The target is a DUF4240 domain-containing protein from an Armatimonadota bacterium.

Target sequence: MTQDVFWDIVEQSSDGSPPGIVDEDVNDRQSAKLTTLLETLSSEEIVAFDTVMHTVHRQSNHWDLWGVAYIISGGCSDDAFEYFRRWLLAQGRETFEQSVCDPDSLAEIIETANDTEPDFEGFFYVAAEVYEAKTGADLYDIPPKSGEEPEAEETEPRGDRWTEEDLPQRFPKTWAKFGWEEEEAG

Starting binder, the first reference: MRRRNPYYRYIRAKYLFYKAYRERRRRGGNPSRRDYRAEYRRLRDRGRLFDEDSYDSFREWLLRR

Structure prediction before any mutation:
């Protein structure tokens, strides 16, 4: 499966909302559409989809993008960053690539509602669920093909690590929209 | 005995924990997403995630939620 075909499937799973909408109902509708799309594939094509999905996901493992996620959510653990990147991938190729290239630009399009965070853990499990339904087997038990093995998601991010004091200067657009001020000790 | 790829070992564990969490809610429980993820991290950080009984222990933990 090529990345072009992969992205076409991801983009067809959209509920029609513009990219950047942070909403659990949007996520749920997208999961349902992805399920329908993957059900039309062979079991081998579902495995190929999953392989490309994890390859693309690794491209977002960067400290700058983690800094942006940290500001948006008011903190971001390593697993929360993983689920943020799953949400970002689900937004489609253009948004994903733009955010990887210029993480601060995500602030220009992201719209959150009432204490919601960009988080889509379940997006990645749709392939495993469909594969199990079609074959009775666990997608994550399949030995990877030679030269196609995905790396562990817990590898060190690329780029330069930040501290909280760095964030306003490094990500001015994101900070202007989502940043916070420490209350005076008192 | 064939060893799992390190990457698949973690995503498979996350997936199994996620399924158990979703199943508990479907059966009328009310575990929070924050709490289920905190319990996953606790097991991972203490090196117990891949213990033989970790999945069953997690399911029992969920039943109290």
């Amino acid at each position: 499966m090529t990345q072009d075909v992969f992205w076409d499937i991801v983009e067809q799973s959209s509920d029609g909302s513009p990219p950047g909408i942070v909403d659990e109902d949007v996520n749920d509708r997208q999961s349902a559409k992805l399920t329908t799309l993957l059900e039309t594939l062979s079991s081998e094509e579902i495995v190929a989809f999953d392989t490309v999905m994890h390859t693309v996901h690794r491209q977002s493992n960067h400290w700058d993008l983690w800094g942006v996620a940290y500001i948006i959510s008011g903190g971001c653990s390593d697993d929360a960053f993983e689920y943020f990147r799953r949400w970002l991938l689900a937004q489609g190729r253009e948004t994903f690539e733009q955010s990887v290239c210029d993480p601060d630009s995500l602030a220009e399009i992201i719209e959150t509602a009432n204490d919601t965070e960009p988080d889509f853990e379940g997006f990645f499990y749709v392939a495993a669920e469909v594969y199990e339904a079609k074959t009775g087997a666990d997608l994550y038990d399949i030995p990877p093909k030679s030269g196609e093995e995905p790396e562990a998601e817990e590898t060190e991010p690329r780029g330069d690590r930040w501290t909280e004091e760095d964030l306003p200067q490094r990500f001015p657009k994101t900070w202007a929209k989502f940043g916070w001020e420490e209350e005076e000790a008192g | 005995m064939r060893r799992r790829n390190p990457y698949y070992r973690y995503i498979r564990a996350k997936y199994l924990f996620y399924k158990a969490y979703r199943e508990r809610r479907r059966r009328g429980g009310n575990p929070s997403r924050r709490d289920y993820r905190a319990e996953y991290r606790r097991l991972r950080d203490r090196g117990r995630l891949f213990d033989e009984d970790s999945y069953d222990s997690f399911r029992e933990w969920l039943l109290r939620r």

Every structure and outcome described here is computed, not measured.

## Variant 1

Binder Asn5 rests against target Pro144, and binder Tyr36 hydrogen-bonds to target Glu121. What does N5Y/Y36K do?

Prediction: The modelled interface deteriorates, and the binder sits differently. Tyr5 finds no lasting partner, while Lys36 turns to target Glu117 and the Asp115 backbone. The new salt bridge apparently cannot replace the lost contacts.

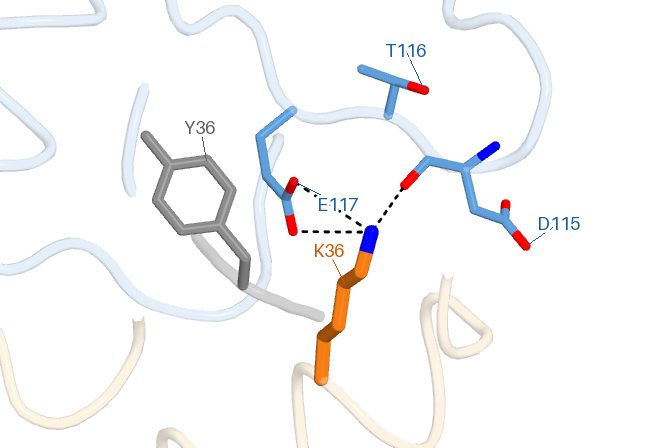
Y36K near target Asp115 and Glu117, with the old binder overlaid on the new pose (old side chain gray, new orange, target blue). In every panel, a dashed line is a polar contact in that particular model; the discussion ignores those that don't recur across predictions.

## Variant 2

Binder Tyr18 lies against target Glu121, Gly122 and Tyr125, and binder Tyr36 also meets Glu121. How does Y18T/Y36K fare?

Prediction: The interface deteriorates sharply, and the binder cannot be placed reliably. Threonine is probably too short to cover the surface that glycine leaves open, though Y36K may share the blame.

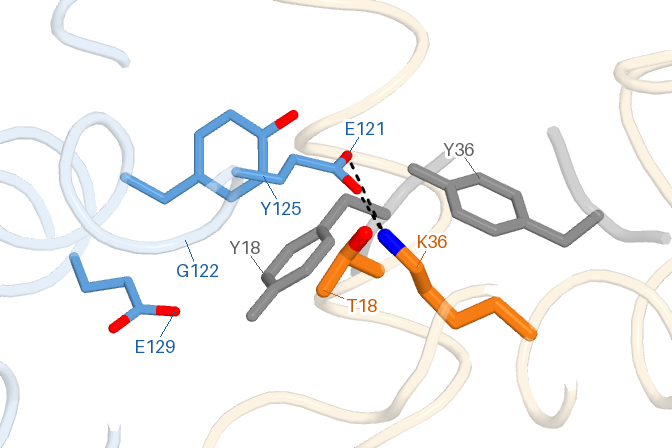
Y18T/Y36K with target Glu121, Gly122 and Tyr125.

## Variant 3

In the binder's first helix, Tyr7 meets target His54 and Pro150 to Ala152, Arg12 pairs with Asp138 and Asp141, Lys14 pairs with Glu82, and Tyr18 covers Gly122. What follows from Y7L/R12Q/K14E/Y18R?

Prediction: A large deterioration leaves no dependable binding geometry. Losing aromatic rings and putting a negative charge near target Glu82 are both plausible causes.

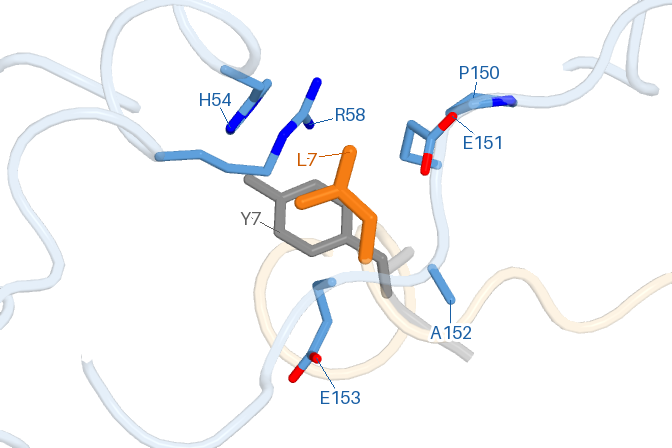
Y7L with target His54, Pro150, Glu151 and Ala152.

## Variant 4

Binder Asn5, Tyr7 and Arg12 meet target Pro144, His54 and Asp138 respectively, and binder Arg44 pairs with target Asp78. Does N5Y/Y7Q/R12H/R44H matter?

Prediction: The modelled interface holds about level. Tyr5 lies against target Pro143 and Pro144, Gln7 keeps Pro150, and His12 hydrogen-bonds to Asp138. His44 disengages, but binder Lys14 gains target Asp79, so gains may offset losses.

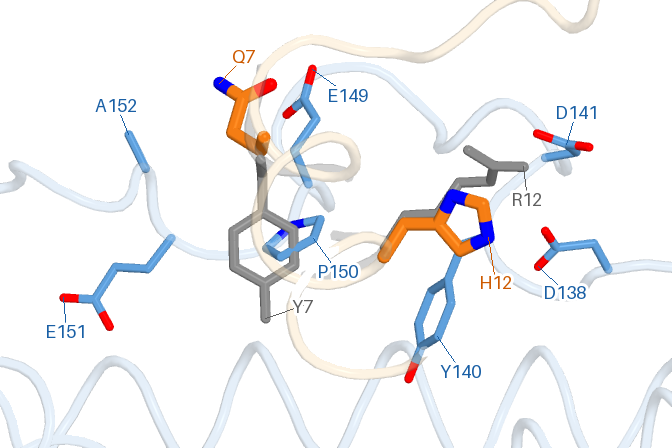
Y7Q/R12H with target Asp138, Tyr140 and Pro150.

## Variant 5

Binder Arg4 pairs with target Asp141. Binder Tyr15 nestles among target Tyr125, Ala128, Glu129 and Tyr140 and hydrogen-bonds to Glu132. What about R4K/Y15F?

Prediction: Little changes overall. Phe15 keeps the packing without the hydrogen bond, suggesting that the ring matters more than the hydroxyl. Lys4 lets go, while binder Arg2 picks up target Asp50 and Thr51.

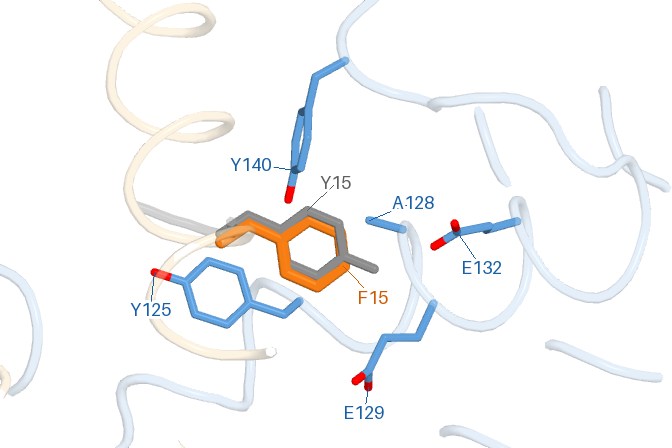
Y15F with target Tyr125, Ala128, Glu129, Glu132 and Tyr140.

## Variant 6

Binder Ile11 touches target His54 and Tyr140. Binder Arg12, Arg37 and Arg44 form salt bridges to target Asp138/Asp141, Asp119/Glu121 and Asp78 respectively. Where does I11Y/R12S/R37P/R44F lead?

Prediction: The interface deteriorates severely, with the binder's position uncertain. Removing so much positive charge probably hurts against this acidic surface, and proline may disrupt the second helix.

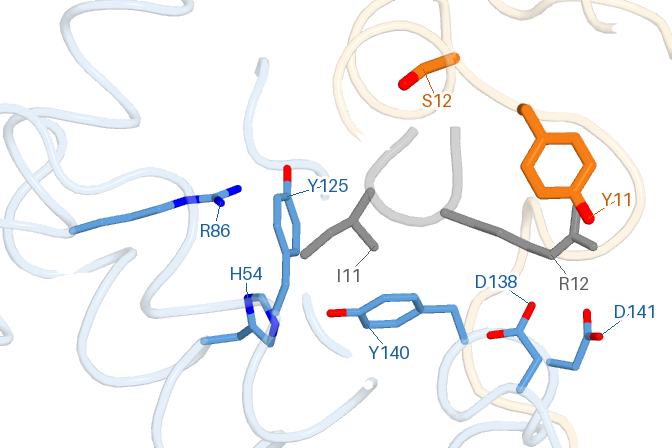
I11Y/R12S overlaid on the reference pose, with target His54, Asp138, Tyr140 and Asp141.

## Variant 7

Binder Tyr7 meets target His54, Lys14 pairs with Glu82, Tyr15 lies between Tyr125 and Tyr140, and Arg37 bridges Asp119 and Glu121. What comes of Y7S/K14N/Y15V/R37Y?

Prediction: The binder adopts another pose, and the interface deteriorates greatly. Ser7 detaches, Asn14 only grazes the target, and Val15 keeps just Tyr125. Tyr37 reaches target Asp79 and Tyr83, which seemingly cannot make up for lost bulk and charge.

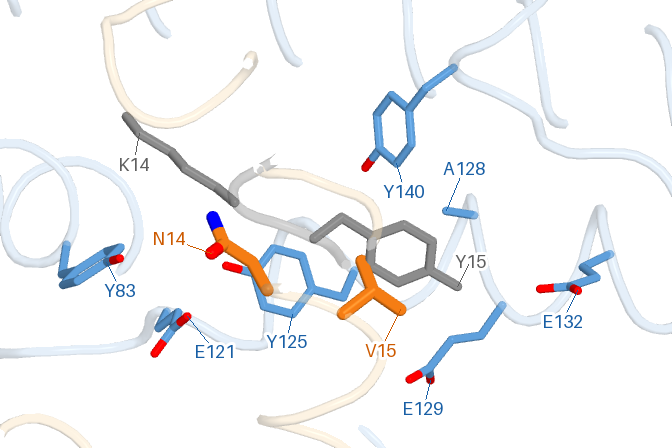
Y15V/K14N with target Glu121, Tyr125 and Tyr140.

## Variant 8

Binder Asn5 touches target Pro144, while binder Tyr40 has no lasting partner. What is the effect of N5V/Y40K?

Prediction: The modelled interface deteriorates. Lys40 gains a salt bridge to target Glu121 and a hydrogen bond to Tyr83, but Val5 disengages and binder Arg4 loses target Asp141. The loosened N-terminal loop may outweigh the gains.

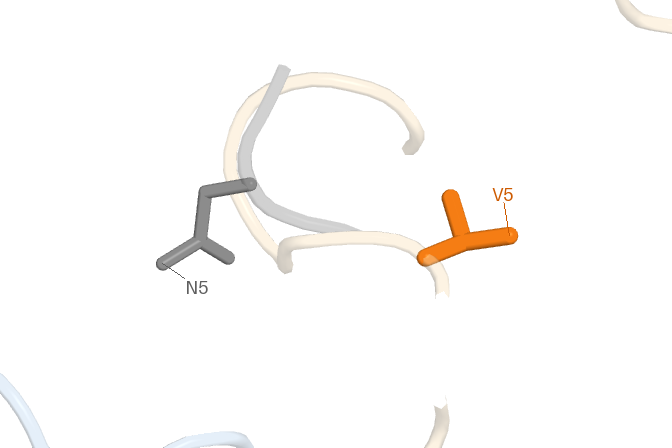
N5V, with the old binder overlaid on the new pose and no target residue near enough to draw.

## Variant 9

Binder Tyr15 and Tyr18 both lean on target Tyr125, together covering Glu121 to Tyr140. How does Y15L/Y18V compare?

Prediction: The interface deteriorates steeply and the pose shifts. Leu15 loses target Ala128, Glu132 and Tyr140, and Val18 loses Glu121 and Gly122. This patch seems to need broad rings rather than hydrophobicity alone.

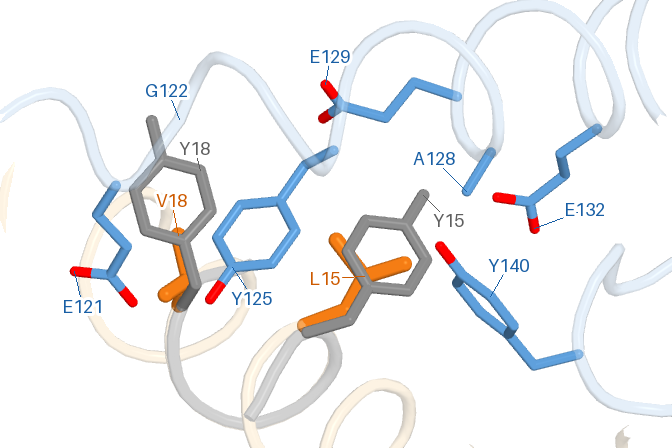
Y15L/Y18V with target Gly122, Tyr125, Ala128 and Tyr140.

## Variant 10

In the binder's second helix, Arg33 pairs with target Glu24, while Arg37 lies along Tyr83 and bridges Asp119 and Glu121. What does R33H/R37I bring?

Prediction: It brings a plain deterioration. Ile37 still touches target Tyr83, and His33 hydrogen-bonds to Asp119 and Glu121. Those bonds probably substitute poorly for arginine's charge, even with new salt bridges elsewhere.

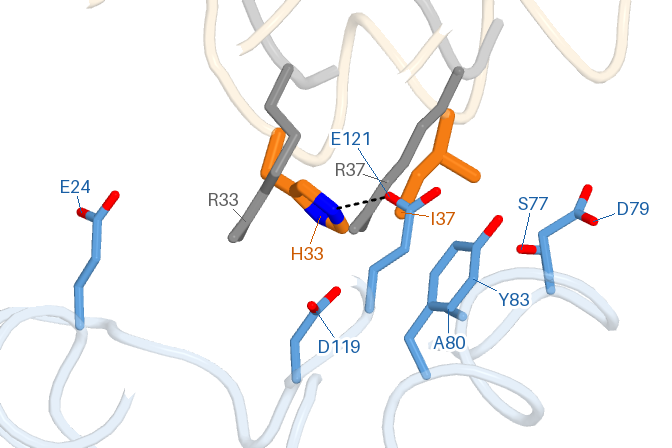
R37I/R33H with target Glu24, Tyr83, Asp119 and Glu121.

## Variant 11

Binder Asp35 makes no persistent target contact, and binder Arg44 pairs with target Asp78. What happens with D35E/R44K?

Prediction: The modelled interface improves, and this variant becomes the reference. Glu35 stays free, while Lys44 pairs with target Glu153 and Glu154. Binder Arg22 also gains target Asp28, and binder Asn5 bonds to the target's Ile142 backbone. These links may help, though neither swap is tested alone.

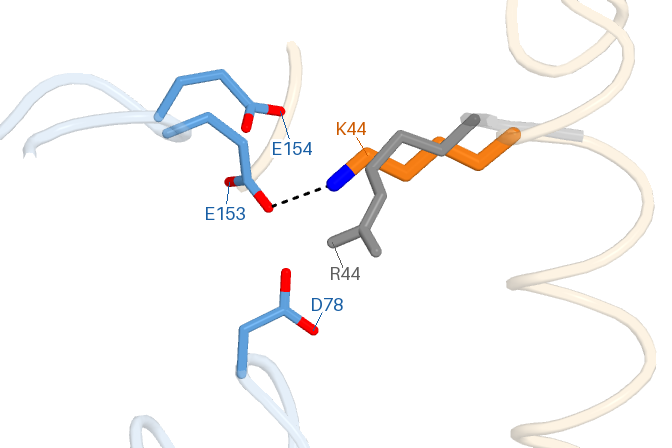
R44K with target Asp78, Glu153 and Glu154.

## Variant 12

Binder Ile11 now touches target Tyr140, while binder Arg22, Arg37 and Lys44 pair with target Asp28, Asp119/Glu121 and Glu153/Glu154 respectively. How does I11F/R22N/R37H/K44I do?

Prediction: The pose shifts and the interface deteriorates heavily. Phe11 adds target His54 and Tyr125, and His37 retains Tyr83 and a hydrogen bond to Glu121, but Asn22 and Ile44 disengage. Lost charge likely outweighs the extra packing.

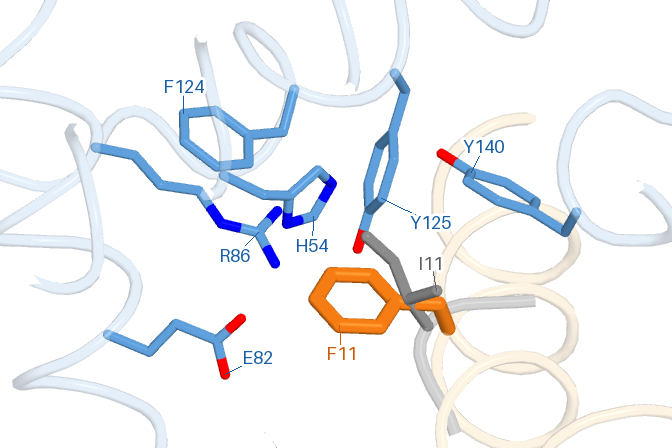
I11F with target His54, Tyr125 and Tyr140.

## Variant 13

Binder Ile11 and Arg12 both touch target Tyr140, and Arg12 pairs with Asp138. What does I11V/R12Y change?

Prediction: The interface deteriorates, with a shift in pose. Val11 touches target His54 and Tyr140, and Tyr12 hydrogen-bonds to Asp138 and spreads over Ile142 to Pro144. That may displace binder Asn5 and Tyr7, which lose their hold on this target loop.

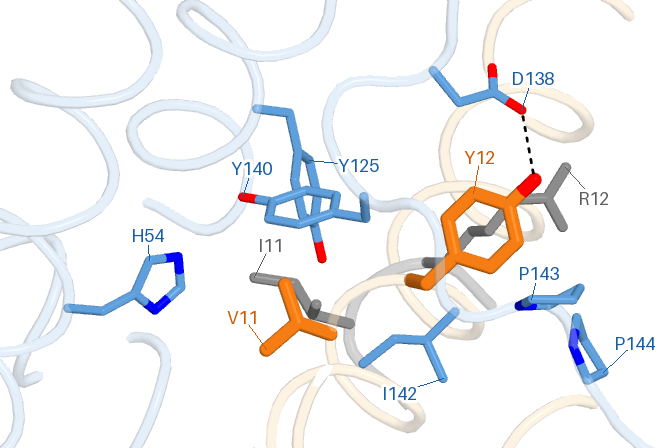
R12Y/I11V with target His54, Asp138, Tyr140 and Pro144.

## Variant 14

Binder Arg4, Arg12, Arg37 and Arg41 pair with target Asp141, Asp138, Asp119/Glu121 and Asp78/Asp79 respectively. What results from R4I/R12E/R37W/R41Q?

Prediction: The deterioration is large. Ile4 detaches, Gln41 just brushes target Asp79, and Trp37 lies against Ala80 and Tyr83. Glu12 sits near target Asp138 and Asp141, so repulsion probably compounds the lost salt bridges.

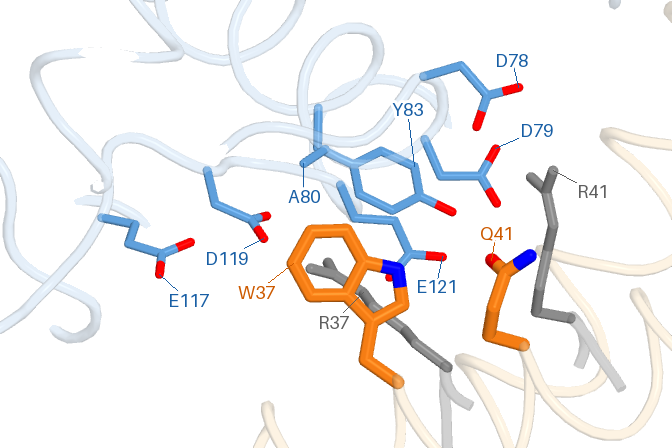
R37W/R41Q with target Asp79, Ala80, Tyr83 and Glu121.

## Variant 15

Binder Lys19 pairs with target Glu132, whereas binder Met1, Phe17 and Tyr55 have no regular target partners. What does M1S/F17Y/K19R/Y55L do?

Prediction: The modelled interface improves, making this the new reference. Ser1 touches target Pro144, Arg19 keeps Glu132, and Tyr17 and Leu55 remain unengaged. As the pose shifts, binder Arg2 gains target Asp50, Thr51 and the Leu139 backbone. A better-seated N-terminus may contribute, but no single swap can be credited.

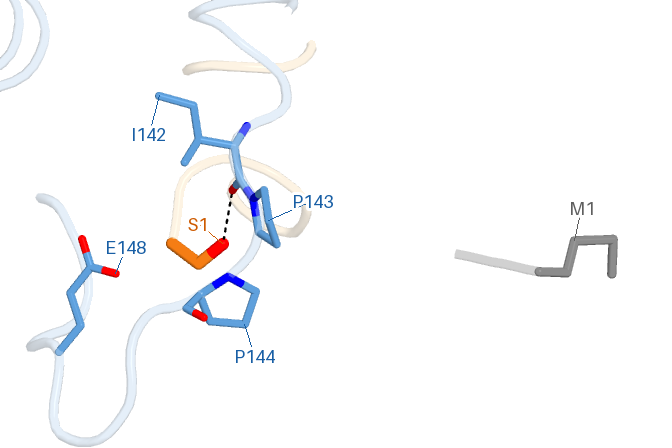
M1S near target Pro143 and Pro144, with the old binder overlaid on the new pose.

## Variant 16

Binder Ser1 touches target Pro144, while binder Arg3, Arg12 and Lys44 now pair with target Asp141, Asp138 and Asp78/Asp79 respectively. How does S1W/R3M/R12Y/K44R fare?

Prediction: The interface deteriorates sharply. Trp1 covers target Pro143 and Pro144, and Arg44 keeps the salt bridges, but Met3 scarcely reaches Asp141 and Tyr12 trades its salt bridge for a hydrogen bond. Losing charge along this acidic loop is a plausible cause.

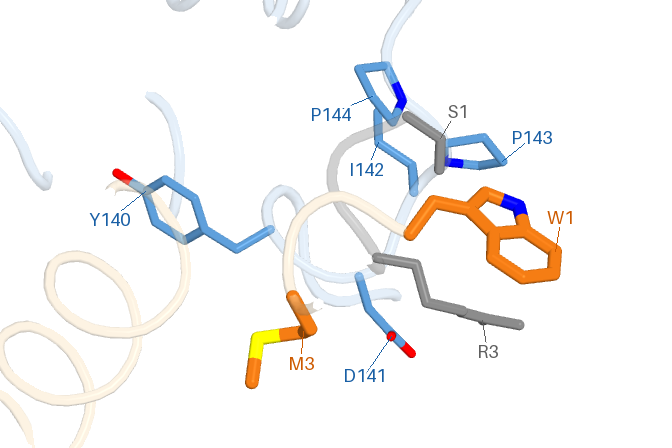
S1W/R3M near target Asp141, Pro143 and Pro144, with the old binder overlaid on the new pose.

## What the target asks of a binder

The best design is variant 15, which carries M1S/F17Y/K19R/D35E/R44K/Y55L and has a confidently predicted interface.

Final sequence: SRRRNPYYRYIRAKYLYYRAYRERRRRGGNPSRREYRAEYRRLKDRGRLFDEDSLDSFREWLLRR

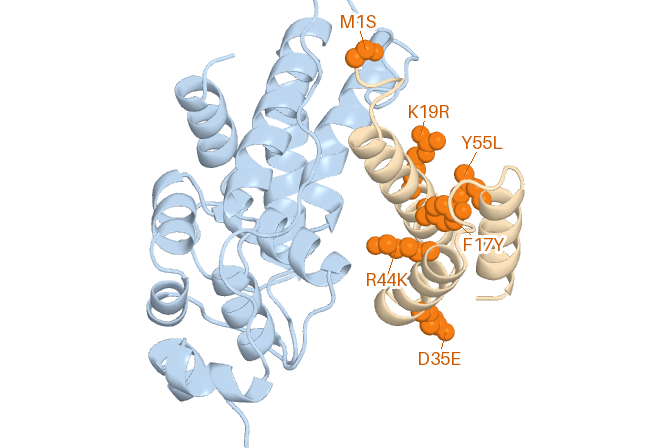
The final complex, with the target pale blue, the binder pale orange and the changed side chains as orange spheres.

The predictions favor an aromatic center surrounded by positive charge. Binder positions 15 and 18 suit rings that cover the target around Gly122, Tyr125 and Tyr140, and phenylalanine appears adequate at 15. Binder Ile11 and Tyr7 extend the packing to target His54, and Tyr36 hydrogen-bonds to Glu121.

Around them, the models favor arginine or lysine. Binder positions 2, 3, 12 and 19 face target Asp50, Asp141, Asp138 and Glu132 respectively. Positions 33 and 37 meet the target's Glu24, Asp119 and Glu121, while 14, 41 and 44 serve the Asp78, Asp79 and Glu82 cluster. Histidine at 12 and 44 is tolerated in one combination, but every variant that replaces Arg37 fares worse.

Because the swaps come in groups, these preferences are inferences. The predictions argue against shrinking the central rings, placing acidic residues at binder positions 12 or 14, and trading several salt bridges for hydrophobic bulk.